A nanobody against an LTXXQ motif family protein

The target is an LTXXQ motif family protein from Flavobacteriaceae: MKKIFFSTLFLFAISNVTFAQEKKEADAKTLAKAELNELVAEITLDNSLENGLYMLLVYKHDALAKATSDNERNAVYETMKSKLDGSLTPEQLKKLKSNKKLYENLIK

The starting nanobody, numbered sequentially along its chain, is: QLQLVESGGGLVQAGGSMRLSCAASGTESPYWIGWHRQAPGKQRELVAKINSAGTFYDDSVKGRFTISRDNTKNTVYLQMNSLKVEDTAVYYCAALTFDYDAKDYWGQGTQVTVSS

Predicted starting complex, target first:
């Protein structure tokens, strides 16, 4: 009885965590795709950069969903700024930063 | 998962030329690969970078430095011509990837010293 109850409760807890993780992953991909679509409307990206920035945006949403402190969130924002700025040419970055709302939304 | 090994640095007189090499190996394909430099007491700065779409140069080196890539050797070169004393620095090969978001890849650096 005690042994069976513990195993059943553990299985329920594992299943619930897995379902929540799967939903957060799907939400992260949906949000990242929407942000990528806004970005490619502003600047021209080659296919490799487009794919790389999609993966970066998925990372952002997944990491923010898991973050539990301002320090963790700020670390994500710093990573996003560093990688986004570093991946673009100066001309692409200037164009993107002229749309301050979009640039802020991509980072945060 | 990406290793960068520089070679080619040393001492050269002002007006001279030097070629740096960066051999890349590992399982990742960088989006940008290129060169940064750090002069004594200064911040590290981008010199040049290359990818399949093109090249970028800092204004201080345009017309004097040329970055190129040999895909058969997985090697990136920096040809430095008309060298000036202010080009004296440690030169680092670096690669930007989108894997493991916080990780950038850096070589150990090679000293370039330009004497007057």
């Amino acid at each position: 009885m005690k042994k069976i109850f513990f195993s059943t409760l553990f299985l329920f807890a594992i299943s619930n965590v897995t379902f929540a993780q799967e939903k957060k992953e799907a939400d992260a991909k949906t949000l990242a795709k929407a942000e990528l679509n806004e970005l490619v409307a502003e600047i021209t990206l080659d296919n490799s950069l487009e794919n790389g920035l999609y993966m970066l945006l998925v990372y952002k949403h997944d990491a923010l969903a898991k973050a539990t402190s301002d320090n963790e969130r700020n670390a994500v924002y710093e990573t996003m700024k560093s990688k986004l700025d570093g991946s673009l040419t100066p001309e692409q970055l200037k164009k993107l930063k002229s749309n301050k709302k979009l640039y802020e939304n991509l980072i945060k | 998962q990406l290793q960068l090994v520089e070679s080619g640095g040393g001492l050269v007189q002002a007006g001279g030329s030097m070629r740096l090499s960066c051999a890349a190996s590992g399982t990742e394909s960088p989006y940008w690969i290129g060169w940064h430099r750090q002069a004594p007491g200064k911040q590290r700065e981008l010199v040049a970078k290359i990818n399949s779409a093109g090249t970028f140069y800092d204004d201080s080196v345009k017309g004097r430095f040329t970055i190129s890539r040999d895909n058969t050797k997985n090697t990136v070169y920096l040809q430095m011509n008309s060298l000036k004393v202010e080009d004296t620095a440690v030169y680092y090969c670096a690669a930007l990837t989108f894997d493991y978001d916080a990780k950038d890849y850096w070589g150990q650096g090679t000293q370039v010293t330009v004497s007057s």

The site is largely helical. One stretch of the target, from Asp46 to Tyr59, presents Leu49, Leu53 and Leu56 around Gly52. Another, from Thr79 to Pro90, presents Lys83 and the small residues Gly86 and Ser87. All structures and binding effects here are computed, not measured. Mutations are always in the binder, and the partners they touch are always the target's.

The first design combines F98T and D101L in CDR3. Phe98 rests on target Leu49, Gly52, Leu53 and Ser87, while Asp101 has no steady partner. Predicted binding is about the same, so the start remains the working design. Thr98 hydrogen-bonds to Ser48, and Leu101 covers Gly52, Leu53 and Leu56, perhaps compensating for the missing ring.

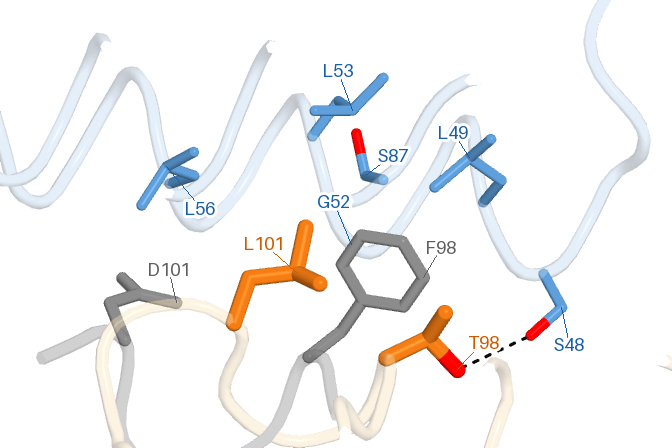
F98T and D101L near target Leu49, Gly52 and Leu56, with old side chains gray, new ones orange and target residues blue. Here and below, any dashes link polar atoms that lie close in one sampled model; the text counts only contacts that most of the models share.

The next design pairs F56Y in CDR2 with A102E in CDR3. Phe56 lies against target Pro90, and Ala102 grazes Thr79. The pair comes out ahead in the prediction and becomes the working design. Tyr56 stays on Pro90, the Glu102 backbone hydrogen-bonds to Lys83, and binder Phe98 gains target Leu56. Neither mutation can be credited alone.

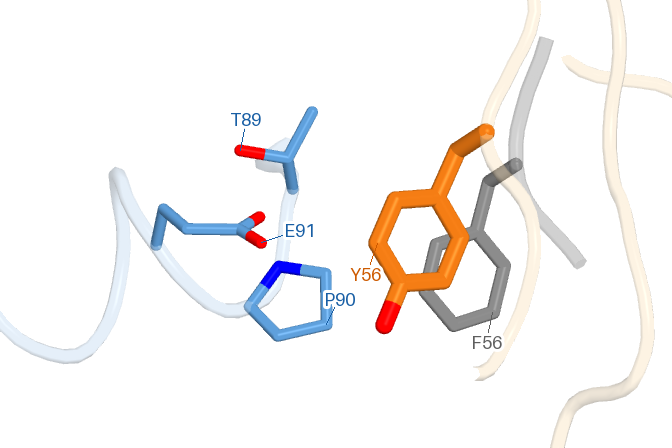
F56Y beside target Thr89, Pro90 and Glu91.

K49T shortens a CDR2 lysine that hydrogen-bonds to the backbone of target Gly86 and Leu88. The variant is predicted to bind far worse. No reliable pose emerges, plausibly because threonine cannot reach those backbone oxygens.

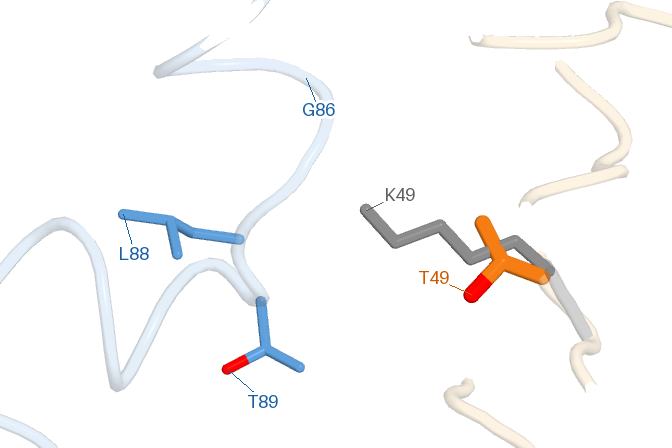
K49T near target Gly86, Leu88 and Thr89.

Y56H changes the ring lying on target Pro90. It comes out behind in the prediction. Histidine still meets the proline, but binder Phe98 loses target Leu56. Proline packs well against aromatic faces, and a smaller, more polar ring may serve it less well.

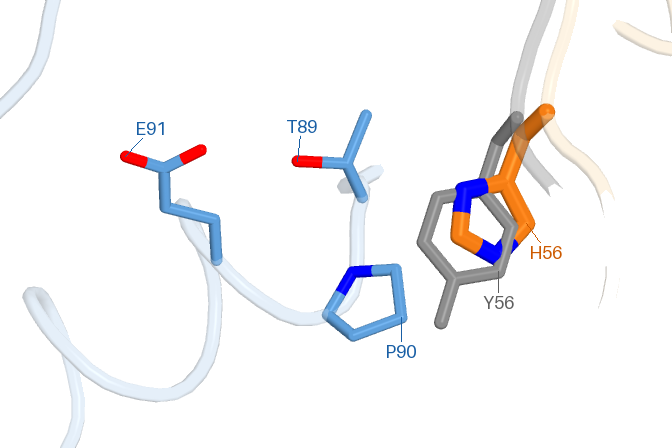
Y56H beside target Pro90.

K49Y and K103E together replace the lysine bonded to target Gly86 and Leu88 and a CDR3 lysine that brushes Lys83. Predicted binding is far worse, and the binder cannot be placed with confidence. Loss of the Lys49 amine is a likely cause, given K49T, although both mutations may contribute.

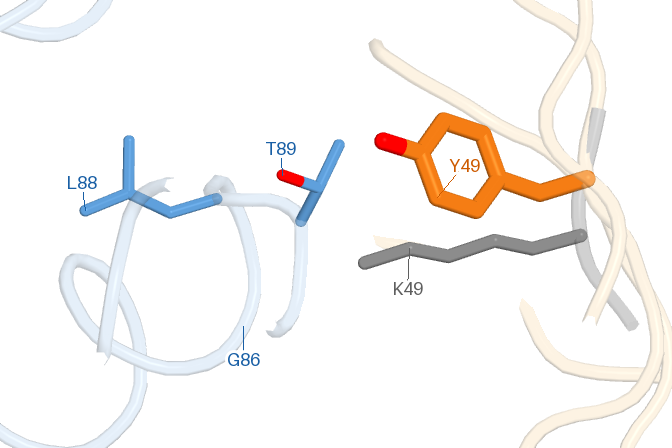
K49Y near target Gly86, Leu88 and Thr89.

In CDR1, W32T removes a tryptophan that lies on target Ser87 and Thr89 and hydrogen-bonds to the Ser87 backbone. This design falls far behind in the prediction, with no dependable pose. Indole supplies a broad surface and a hydrogen-bond donor together, which threonine probably cannot match.

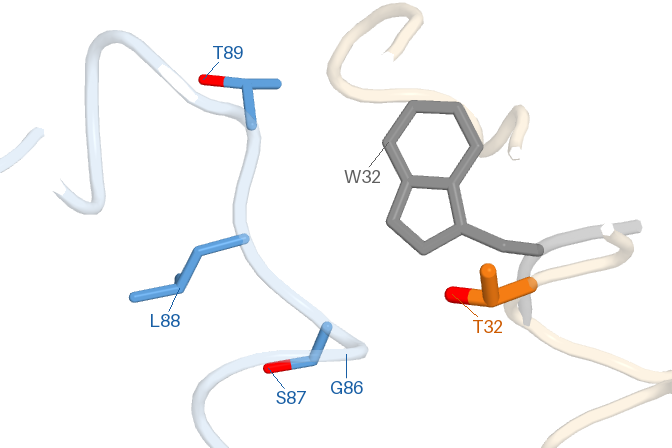
W32T beside target Ser87 and Thr89.

Y31F is next combined with E102D. Tyr31, in CDR1, hydrogen-bonds to target Asp46 and also touches Ser48 and Leu49, while Glu102 bonds to Lys83 through its backbone. The pair is predicted to bind far worse. Its placement is uncertain, so contacts cannot say whether the lost hydroxyl, the shorter acid or their combination is responsible.

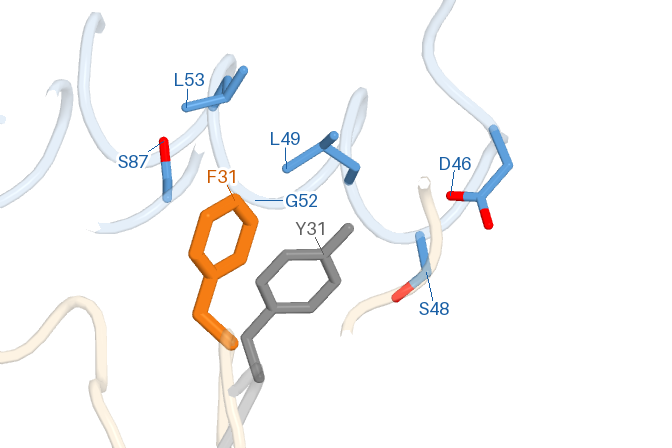
Y31F near target Asp46, Ser48 and Leu49.

K103E alone reverses the charge of the residue that brushes target Lys83. It comes out behind in the prediction, though less severely than with K49Y. Glu103 forms no salt bridge to that lysine. Binder Tyr100 gains contacts with Gly52 and Met55 while Phe98 loses Leu56, suggesting an indirect effect on how the loop sits.

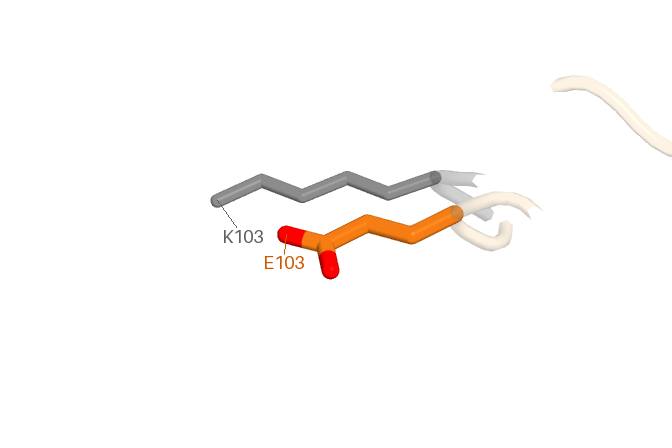
K103E, with no target residue close enough to draw.

Another design joins Y56F with F98Q. Tyr56 touches target Pro90, and Phe98 covers Leu49, Gly52, Leu56 and Ser87. The prediction puts it far behind and gives no trustworthy pose. A polar amide probably suits the leucine patch poorly, though its effect is not separated from that of Y56F.

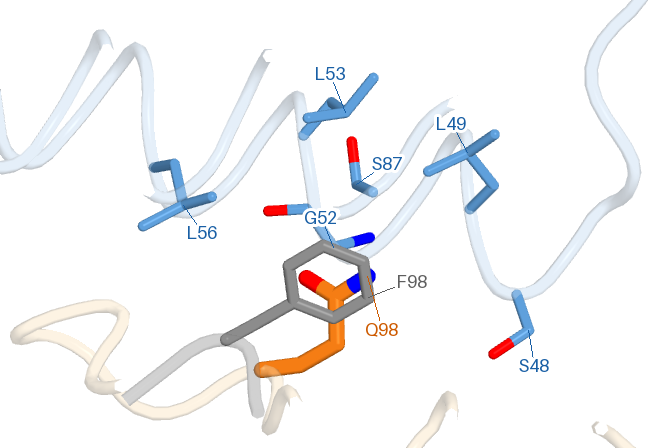
F98Q near target Leu49, Gly52, Leu53 and Leu56.

Y100V puts a small branched side chain in place of a CDR3 ring lying on target Leu56 and Tyr59. It is predicted to bind better and is carried forward. Val100 touches Tyr59 and Thr79, and may fit between them more easily. Binder Phe98 loses target Leu56 here too, so that contact alone does not decide the outcome.

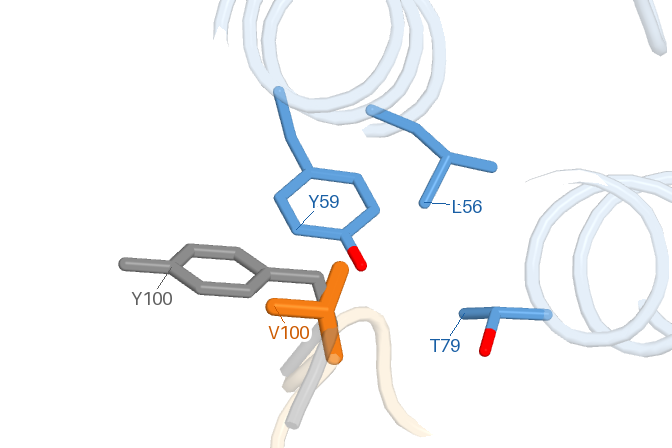
Y100V among target Leu56, Tyr59 and Thr79.

L96Y enlarges a CDR3 residue that sits over target Gly86 and Ser87. The mutation comes out ahead in the prediction and joins the working design. Tyr96 keeps both contacts, lies against Lys83 and hydrogen-bonds to its backbone. Binder Phe98 regains target Leu56, while binder Asp104 loses its salt bridge to Lys83. The added packing and hydrogen bond appear to outweigh that loss.

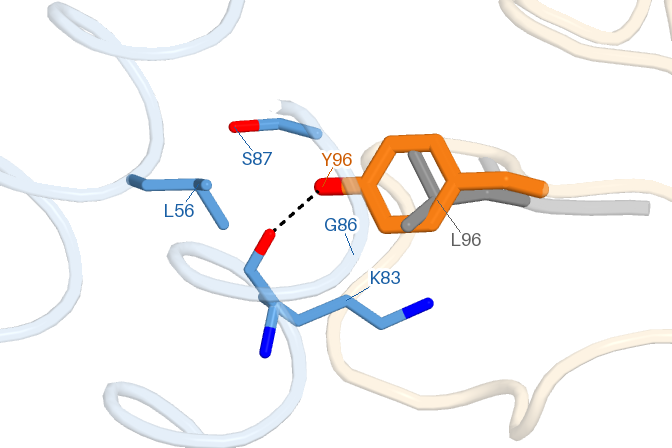
L96Y beside target Lys83, Gly86 and Ser87.

E102D, now alone, shortens the residue whose backbone bonds to target Lys83. The prediction hardly moves, and Glu102 stays. Asp102 makes the same bond, as is reasonable for a contact that does not use the side chain.

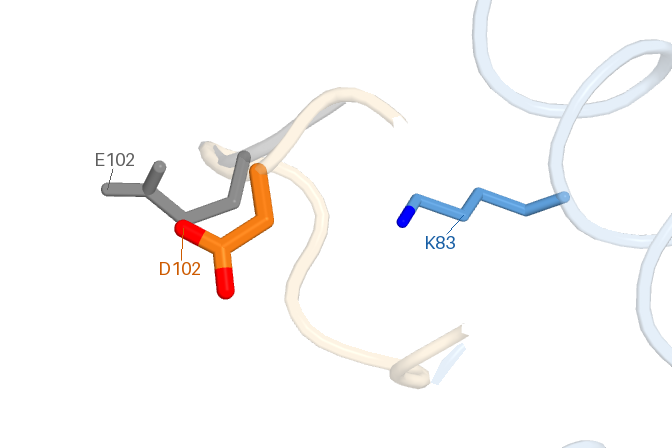
E102D beside target Lys83.

Y31R places a positive charge where tyrosine meets target Asp46, Ser48 and Leu49. It is predicted to bind far worse, and no convincing complex forms. Arginine could in principle pair with the aspartate, but that apparently cannot replace the packing of the ring.

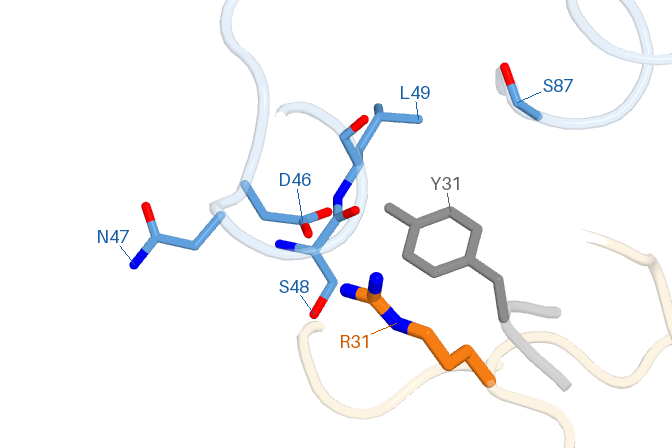
Y31R near target Asp46, Ser48 and Leu49.

Y31F by itself removes only the hydroxyl that bonds to target Asp46. Predicted binding is about level, and Tyr31 is retained. Phe31 loses Asp46 but keeps Ser48 and Leu49, while binder Phe98 loses Leu49. The ring thus seems to matter more than the hydrogen bond. Y31F and E102D are each tolerated here, so their earlier result may reflect the pairing or the earlier working design.

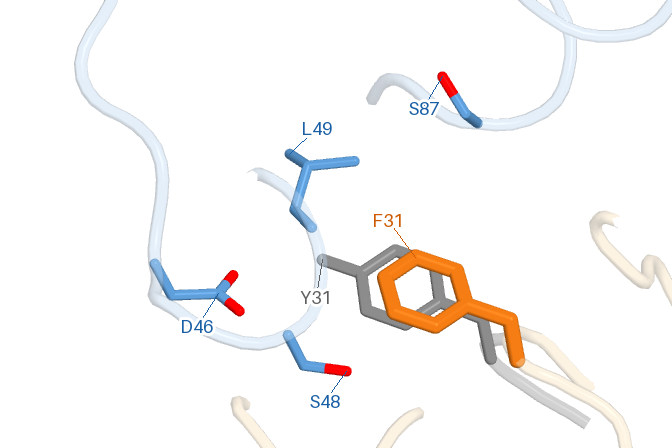
Y31F beside target Asp46, Ser48, Leu49 and Ser87.

V100Y restores tyrosine where valine touches target Tyr59 and Thr79. The two come out about even in the prediction, and valine stays. Tyr100 touches only Tyr59. Valine's earlier advantage may depend on its surroundings, which now include binder Tyr96, but the contacts do not explain how.

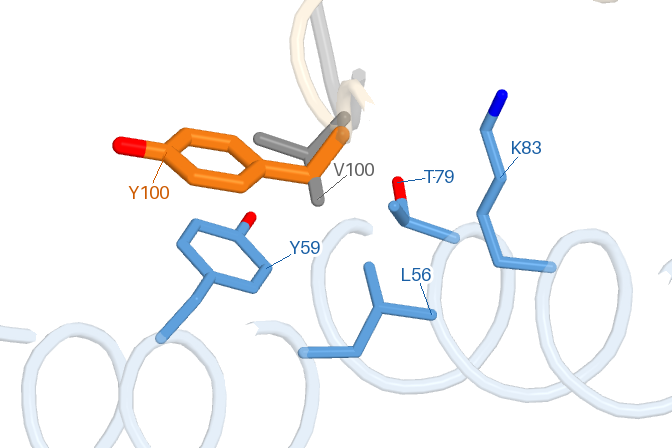
V100Y among target Leu56, Tyr59, Thr79 and Lys83.

D99S removes the charge from another CDR3 residue with a backbone hydrogen bond to target Lys83. Predicted binding is essentially unchanged, and Asp99 is kept. Serine preserves the bond, suggesting that the carboxylate adds little.

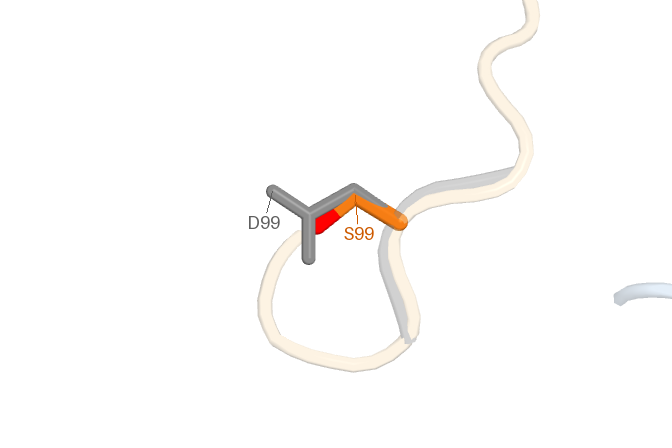
D99S, with no target residue near enough to show.

F98R puts a charged side chain in place of the ring on target Leu49, Gly52, Leu53, Leu56 and Ser87. It lands far behind in the prediction, without a reliable pose. Burying a charge among leucines is probably too costly.

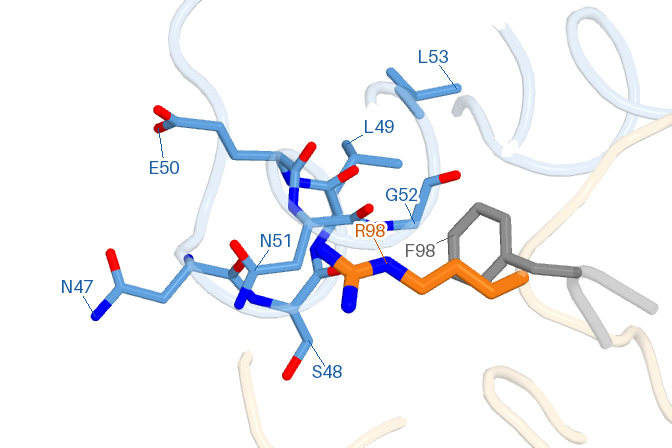
F98R near target Leu49, Gly52 and Leu53.

F98W offers the same patch a larger aromatic ring. It is predicted to bind about as well, and Phe98 remains. Trp98 keeps every partner except target Leu56, so the patch seems to accept extra bulk without rewarding it.

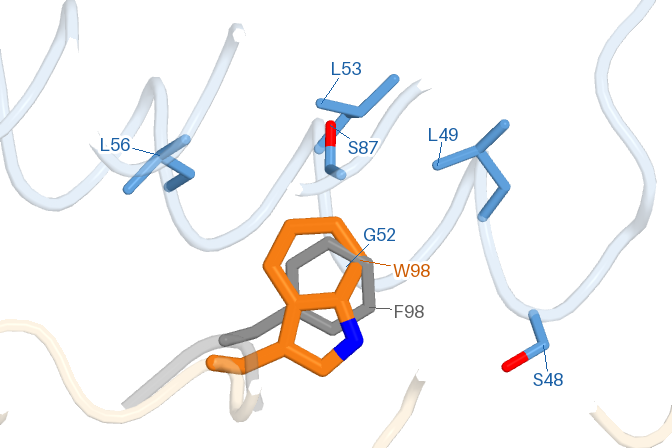
F98W among target Leu49, Gly52, Leu53, Leu56 and Ser87.

The best design carries F56Y, L96Y, Y100V and A102E, has a confidently modelled interface, and is predicted to bind far better than the start: QLQLVESGGGLVQAGGSMRLSCAASGTESPYWIGWHRQAPGKQRELVAKINSAGTYYDDSVKGRFTISRDNTKNTVYLQMNSLKVEDTAVYYCAAYTFDVDEKDYWGQGTQVTVSS

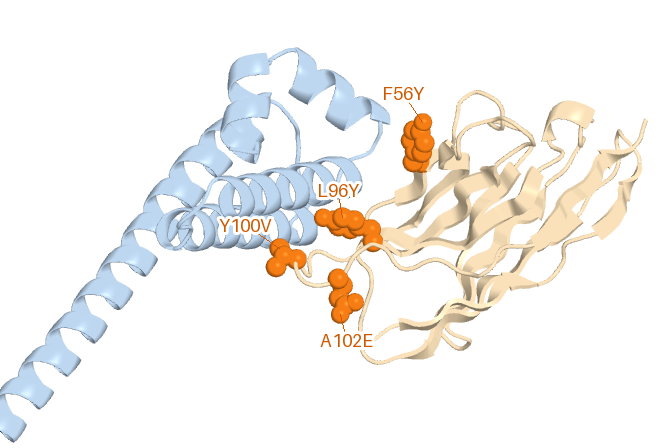
The final complex, with the target pale blue, the binder pale orange and side chains that differ from the start as orange spheres.

Against this target, the predictions favor aromatic packing combined with hydrogen bonds to the target's backbone. Binder Trp32, Lys49 and Tyr96 supply those bonds, at target Ser87, Leu88 and Lys83 respectively, and long side chains ending in a donor seem suited to the task. Binder position 31 favors tyrosine or phenylalanine against Ser48 and Leu49, position 98 favors phenylalanine or tryptophan on the leucine patch, and position 56 does better with tyrosine than histidine on Pro90. Binder positions 99 and 102 act through their backbones and tolerate the modest single changes tried, while position 100 accepts valine or tyrosine in the final setting.

The predictions disfavor threonine at binder position 32, replacement of Lys49, arginine at 31 or 98, and glutamate at 103. Giving up the ring at 98 is tolerated only in the design where Leu101 covers part of the same patch. A nearby opposite charge on the target is not enough to justify a charged mutation, least of all at the cost of a well-packed ring.